# Designing a minibinder against a helix-turn-helix transcriptional regulator

The target, a helix-turn-helix transcriptional regulator: MKNPIPERLKQARKKAKLSQKSLGESIGMDASSASPRMNQYEKGKHAPDVQTLKLIADELGVPLNYFFCEDESSAELACMIYEMTESERRNLLQH

The starting binder: VDLEKMSEDELIEYISRSWRREVERLKPIVERKLREARENGGMSPSTLRLLRRLDRVFQKMEQ

All structures and binding changes here come from a computational model's assessment of predicted interfaces, not from measurement.

1. What happens when the starting binder takes Glu4Asp, Trp19Phe, Glu36Val and Lys60Arg? Predicted affinity decreases, so the start remains the running best. In the binder's opening loop, the shorter Asp4 loses a hydrogen bond to the target's Gln51. In its first helix, Phe19 still meets the target's Leu77 and Ala78 but gives up Asn65, Ile81 and the hydrogen bond to Ser74. Arg60 preserves a salt bridge to the target's Glu76, and position 36 makes no lasting contact. Either lost hydrogen bond could contribute.

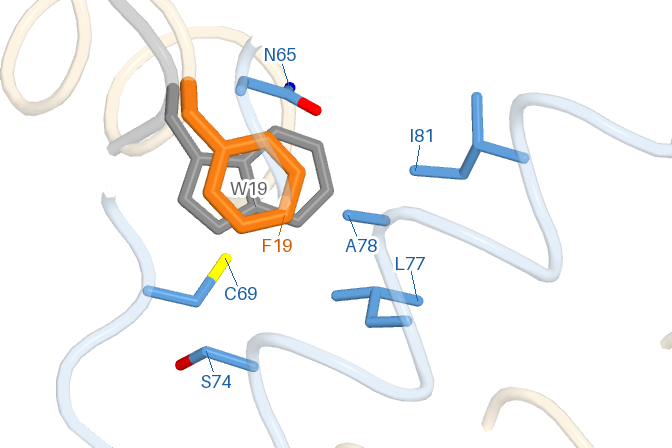
Trp19Phe, with the old side chain gray, the new one orange, and target residues including Ser74, Leu77 and Ile81 blue. In every panel, a dashed line is a polar contact in that particular model; a bond that most other predictions lack is treated as absent in the text.

2. How does the binder fare with Val23Trp, Leu26Tyr, Arg32His and Val57His? It is far less likely to bind, by the model, which cannot place it reliably. The binder's Val23 and Val57 sat against the target's Leu77, and Leu26 against Ile81. Larger rings may crowd this hydrophobic surface, though no single change can be blamed.

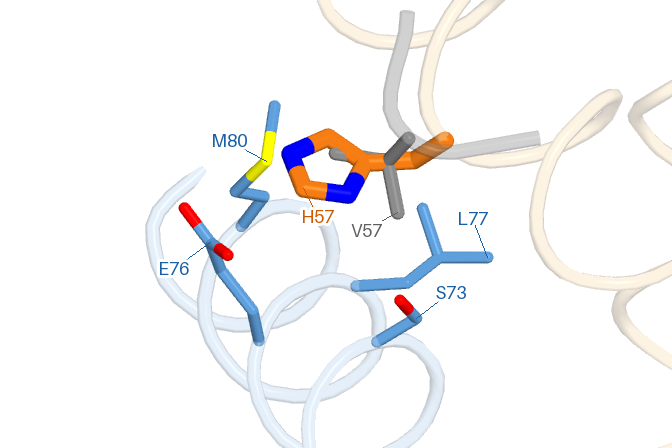
Val57His beside the target's Ser73, Glu76, Leu77 and Met80.

3. Does Phe58Ile, in the binder's second helix, make a difference? The variant is predicted to bind better and becomes the running best. Both side chains touch the target's Leu77, and the smaller isoleucine may fit there more easily. Elsewhere, the binder's Thr47 reaches the target's Leu92, while Lys60 loses its salt bridge to Glu76.

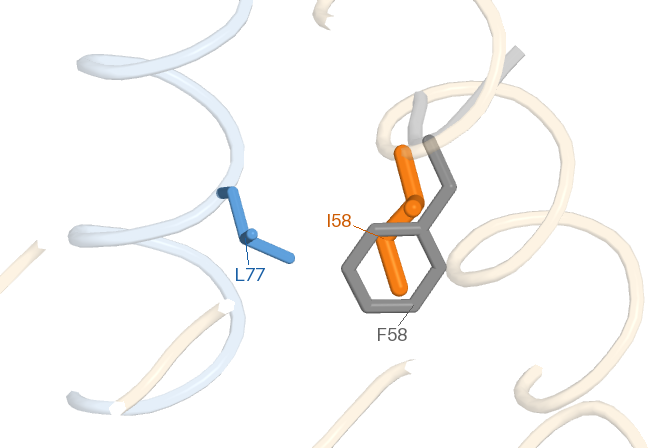
Phe58Ile next to the target's Leu77.

4. What does Arg53Ala do in the same helix? Predicted affinity decreases sharply, and the change is dropped. In the running best, Arg53 pairs with the target's Glu76 and lies along Met80. Alanine has no charge and only grazes Met80, which suggests that arginine's long stem, its positive tip or both matter here.

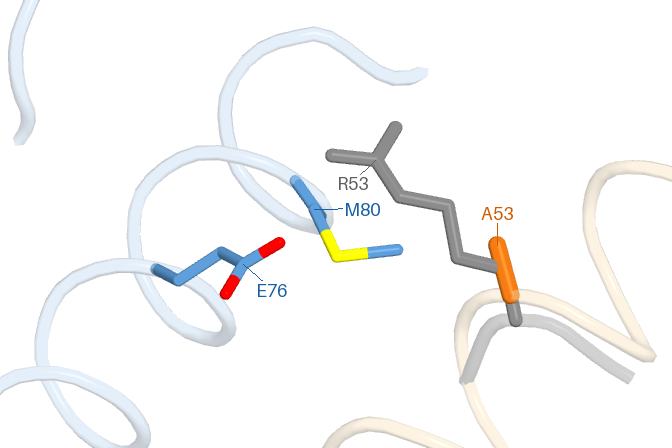
Arg53Ala with the target's Glu76 and Met80.

5. What about Ile12Leu, Leu26Phe and Arg53Tyr together? This variant is predicted to bind far worse, with no dependable placement. The binder's Ile12 had rested on the target's Phe68, and Leu26 on Ile81 and Leu93. Tyrosine cannot supply Arg53's salt bridge, but the reshaped hydrophobic side chains could also be responsible.

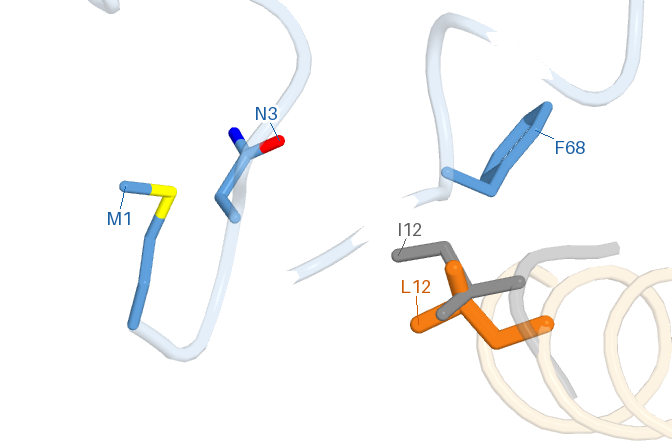
Ile12Leu near the target's Met1, Asn3 and Phe68.

6. How does Lys33Val, in the first helix, turn out? The binder is less likely to bind, by the model, so lysine stays. Valine keeps contact with the target's Leu92 and adds His95, but it cannot make lysine's hydrogen bond to the Asn91 backbone. The binder's Thr47 and Leu50 also leave Leu92, so the lysine may help hold this end in position.

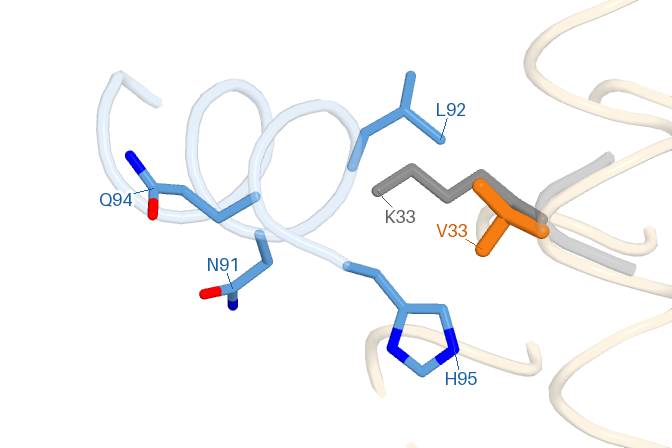
Lys33Val with the target's Asn91, Leu92, Gln94 and His95.

7. What follows from Glu8Val, early in the first helix? Predicted affinity is about the same, and the running best stands. Valine still touches the target's Ala47 but loses the hydrogen bond to Asn3. New contacts may compensate: the binder's Ile12 meets Asn3, and Ser16 hydrogen-bonds to the target's Phe68 backbone.

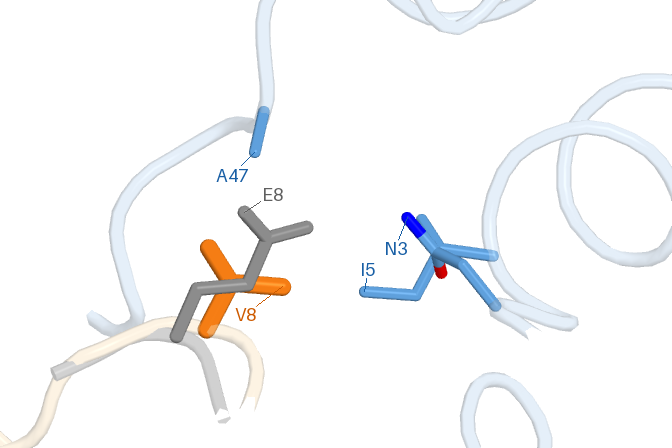
Glu8Val near the target's Asn3, Ile5 and Ala47.

8. How does the second helix respond to Leu54Arg? Predicted affinity falls steeply, and the model finds no convincing complex. Leu54 lay against the target's Met80 and Met84. A long, charged side chain probably fits poorly among these methionines, where it would have to shed water without a charged partner.

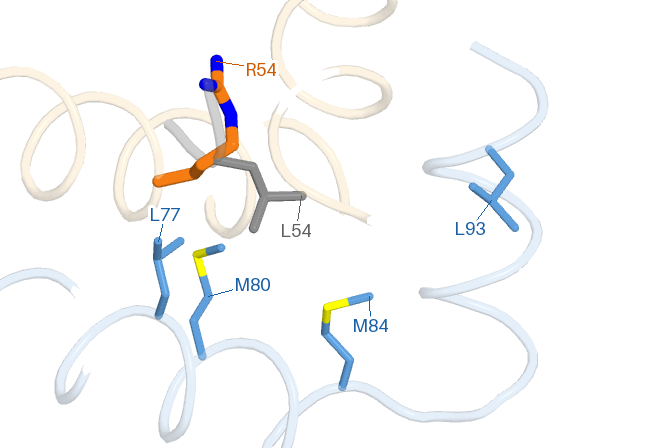
Leu54Arg among the target's Leu77, Met80, Met84 and Leu93.

9. What comes of Glu4Lys, Leu11Tyr and Trp19Tyr? The variant is much less likely to bind, by the model, and its position is uncertain. The binder's Glu4 and Leu11 had both met the target's Val50, while Trp19 covered Leu77, Ala78 and Ile81. The charge reversal and the hydroxyls brought near nonpolar surfaces are all possible causes.

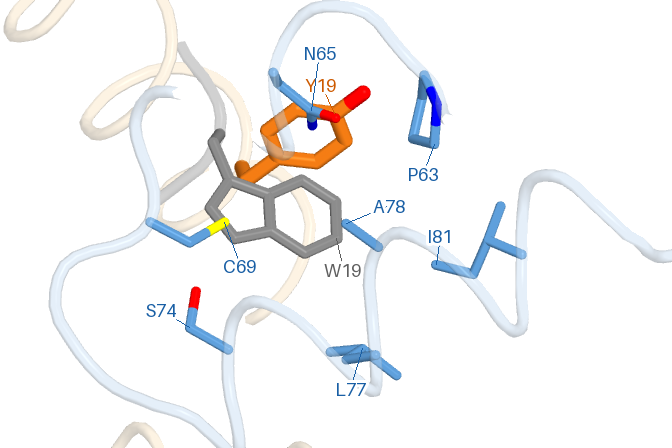
Trp19Tyr, laid onto the earlier design's pose, with target residues including Ser74, Leu77 and Ile81.

10. Where do Ile15Leu, Glu22Phe, Arg53Ile and Val57Arg lead? Predicted binding is far worse, without a trustworthy arrangement of the chains. The binder's Ile15 had touched the target's Asn65 and Phe68, while Glu22 had no stable partner. Arg53's salt bridge is removed, and a long, charged residue replaces the compact Val57 against the target's Leu77 and Met80. Either could be costly.

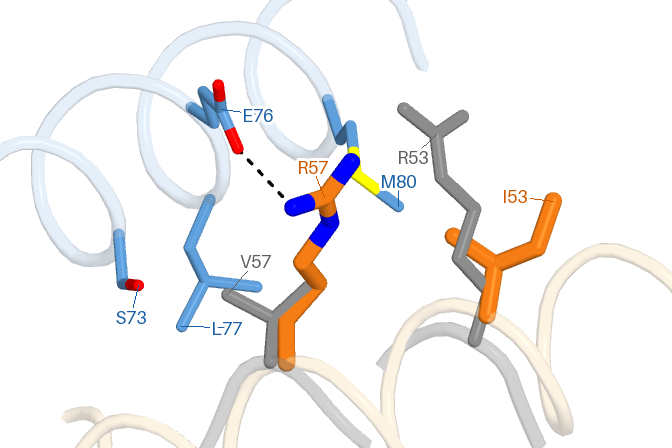
Val57Arg and Arg53Ile facing the target's Ser73, Glu76, Leu77 and Met80.

11. What is the effect of Glu4Ser, Ser16Asn and Leu51Ala? Predicted affinity increases, and all three changes enter the running best. The binder's Asn16 reaches far enough to hydrogen-bond to the target's Phe68 backbone. Ser4 largely lets go of the target's Val50 and Gln51, and Ala51 of Leu92. Meanwhile, the binder's Ile29 meets Leu92, and Arg32 engages His95 and the Leu93 backbone. The new contacts may outweigh those lost, though the credit cannot be divided.

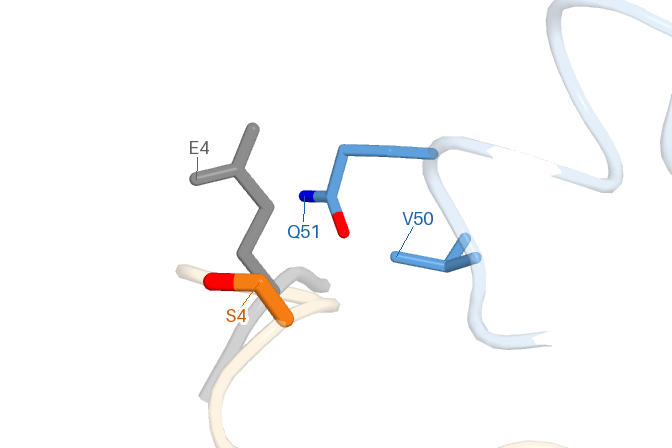
Glu4Ser beside the target's Val50 and Gln51.

12. How do Glu22Asn, Leu50Ile and Lys60Val compare with that design? They are predicted to bind worse and are set aside. The binder's Ile50 keeps the target's Glu88 but loses Met84, perhaps because it branches closer to the backbone than leucine. Asn22 loses a faint contact with the target's Ile81, and Val60 settles against Ser73. The lost hydrophobic contact is one plausible cause.

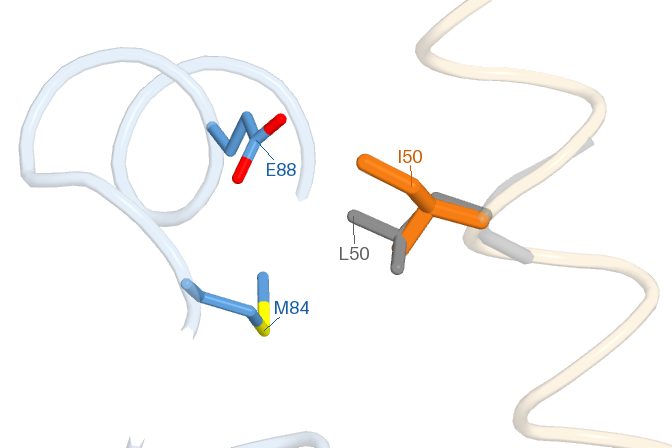
Leu50Ile with the target's Met84 and Glu88.

13. What if the binder takes Leu3Val, Ala51Trp, Arg53Leu and Leu54Trp? Predicted affinity drops greatly, and no reliable complex emerges. Tryptophans at binder positions 51 and 54 may overfill the space by the target's Met80 and Leu92. Arg53, which lay along Met80, is also gone, and the side chain facing the target's Val50 is shortened, so the cause stays open.

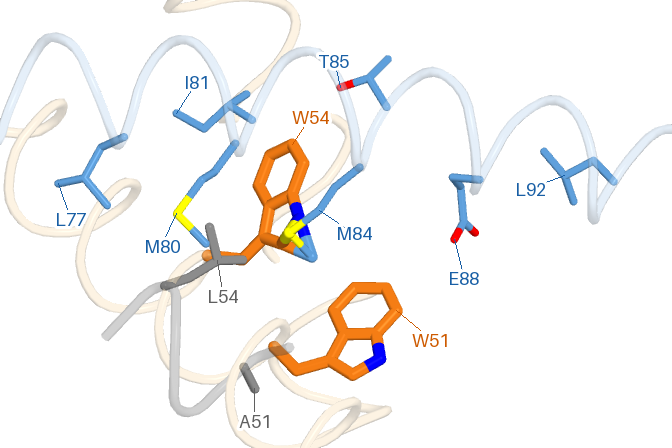
Leu54Trp and Ala51Trp near target residues including Met80, Met84 and Leu92.

14. Does Arg32Ser, in the first helix, change the picture? The variant is about as likely to bind, by the model, and is not carried forward. Serine loses arginine's hydrogen bonds to the target's His95 and Leu93 backbone, while the binder's Leu26 shifts from Ile81 to Leu93. Bonds at the target's chain end may be worth little, or the repacking may offset their loss.

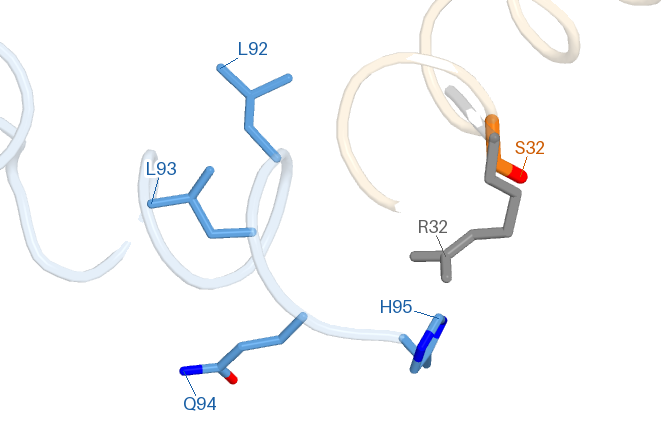
Arg32Ser by the target's Leu92, Leu93, Gln94 and His95.

15. What results from Leu3Ile, Ile12Trp, Asn16Glu and Leu54Met? The binder is predicted to bind worse, leaving the running best unchanged. Ile3 keeps the target's Val50, Trp12 adds Pro4 and Ile5, and Met54 adds Leu77. However, Glu16 loses the hydrogen bond to the target's Phe68 backbone, possibly because a carboxylate cannot donate one as asparagine's amide can. Broader hydrophobic contact does not guarantee a predicted gain.

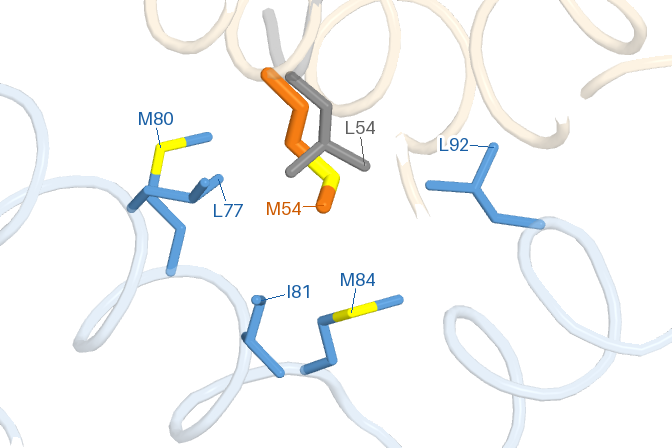
Leu54Met among target residues including Leu77, Met80 and Leu92.

16. What do Glu24Arg, Pro28Ala and Lys60Arg bring? Predicted affinity hardly moves, and the changes are not kept. Binder positions 24 and 28 have no persistent target contact before or after. Where Lys60 only brushed the target's Ser73, Arg60 hydrogen-bonds to it and forms a salt bridge with Glu76. The contacts do not explain why this brings no benefit.

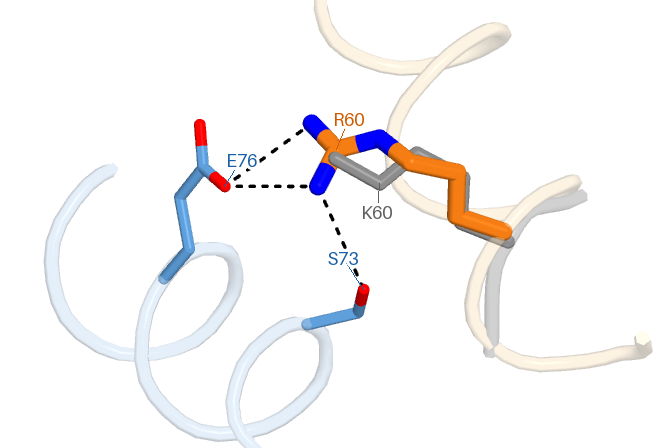
Lys60Arg with the target's Ser73 and Glu76.

17. How does the combination Trp19Leu, Leu50Arg and Lys60Asn perform? It is predicted to bind about equally well, so the running best holds. The binder's Leu19 only skims the surface that tryptophan covered and loses the hydrogen bond to the target's Ser74. Arg50 keeps the target's Met84, adds Leu92 and pairs its charge with Glu88, while Asn60 stays marginal. Gains and losses may cancel.

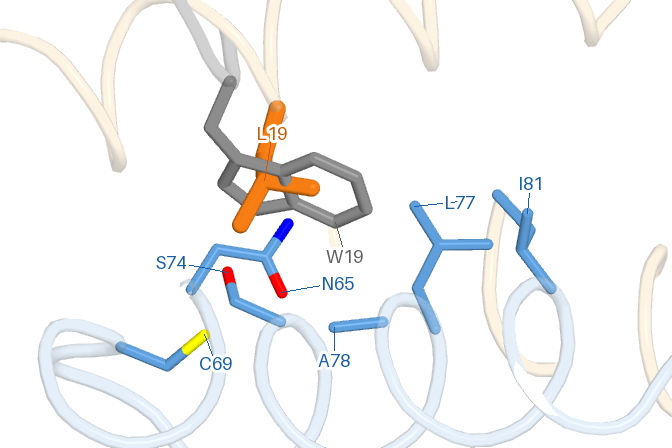
Trp19Leu facing target residues including Ser74, Leu77, Ala78 and Ile81.

18. What happens with Ile15Phe, Trp19Phe, Met43Val and Lys60Arg? The variant is more likely to bind, by the model, and becomes the running best. The binder's Phe15 adds the target's Leu64 to Asn65 and Phe68. Phe19 loses the hydrogen bond to the target's Ser74 but still covers Leu77, Ala78 and Ile81. Arg60 pairs with the target's Glu76, and Val43, in a loop, has no steady partner. Trp19Phe and Lys60Arg also appeared in the first variant, which fared worse, so Phe15 is a plausible contributor, though it is never tested alone.

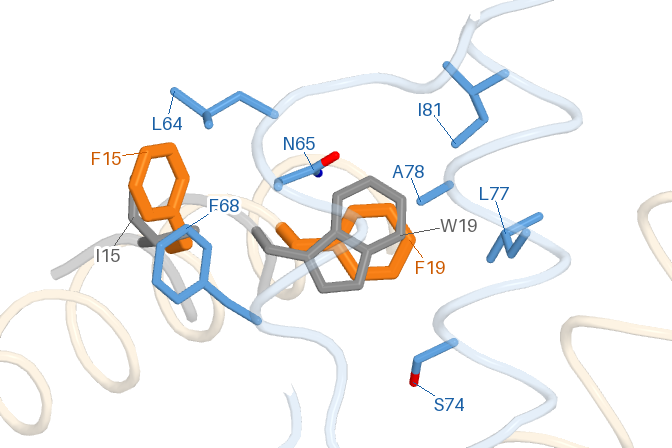
Trp19Phe and Ile15Phe with target residues including Leu64, Phe68, Leu77 and Ile81.

The best design overall carries Glu4Ser, Ile15Phe, Ser16Asn, Trp19Phe, Met43Val, Leu51Ala, Phe58Ile and Lys60Arg, and it is predicted to bind far better than the start.

Its sequence: VDLSKMSEDELIEYFNRSFRREVERLKPIVERKLREARENGGVSPSTLRLARRLDRVIQRMEQ

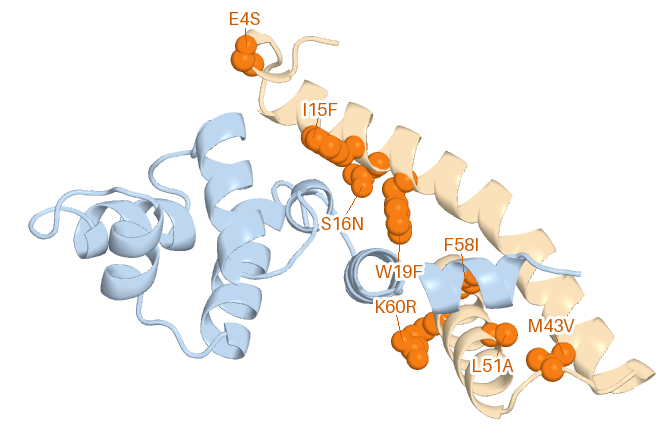
The whole final complex, with the target pale blue, the binder pale orange and the side chains that differ from the start as orange spheres.

The predictions favor a hydrophobic face spread over both binder helices. On the first, Leu11, Ile12 and Phe15 gather around the target's Phe68, while Phe19, Val23 and Leu26 cover its Leu77 and Ile81. On the second, Leu54, Val57, Ile58 and Met61 meet the target's Leu77 and Met80, with isoleucine preferred to phenylalanine at 58.

Around that face, the model favors the long, positive Arg53 along the target's Met80 and Lys33 reaching its Asn91 backbone. The binder's Asn16, bonded to the Phe68 backbone, and Arg60, paired with the target's Glu76, belong to improved variants but are unproven individually. Binder positions 8 and 32 appear tolerant.

The clearest things to avoid, by these predictions, are arginine at binder position 54, alanine at 53 and valine at 33. Bulky replacements at 23, 26, 51, 54 and 57 are also suspect, although the evidence against rings there comes only from combined changes.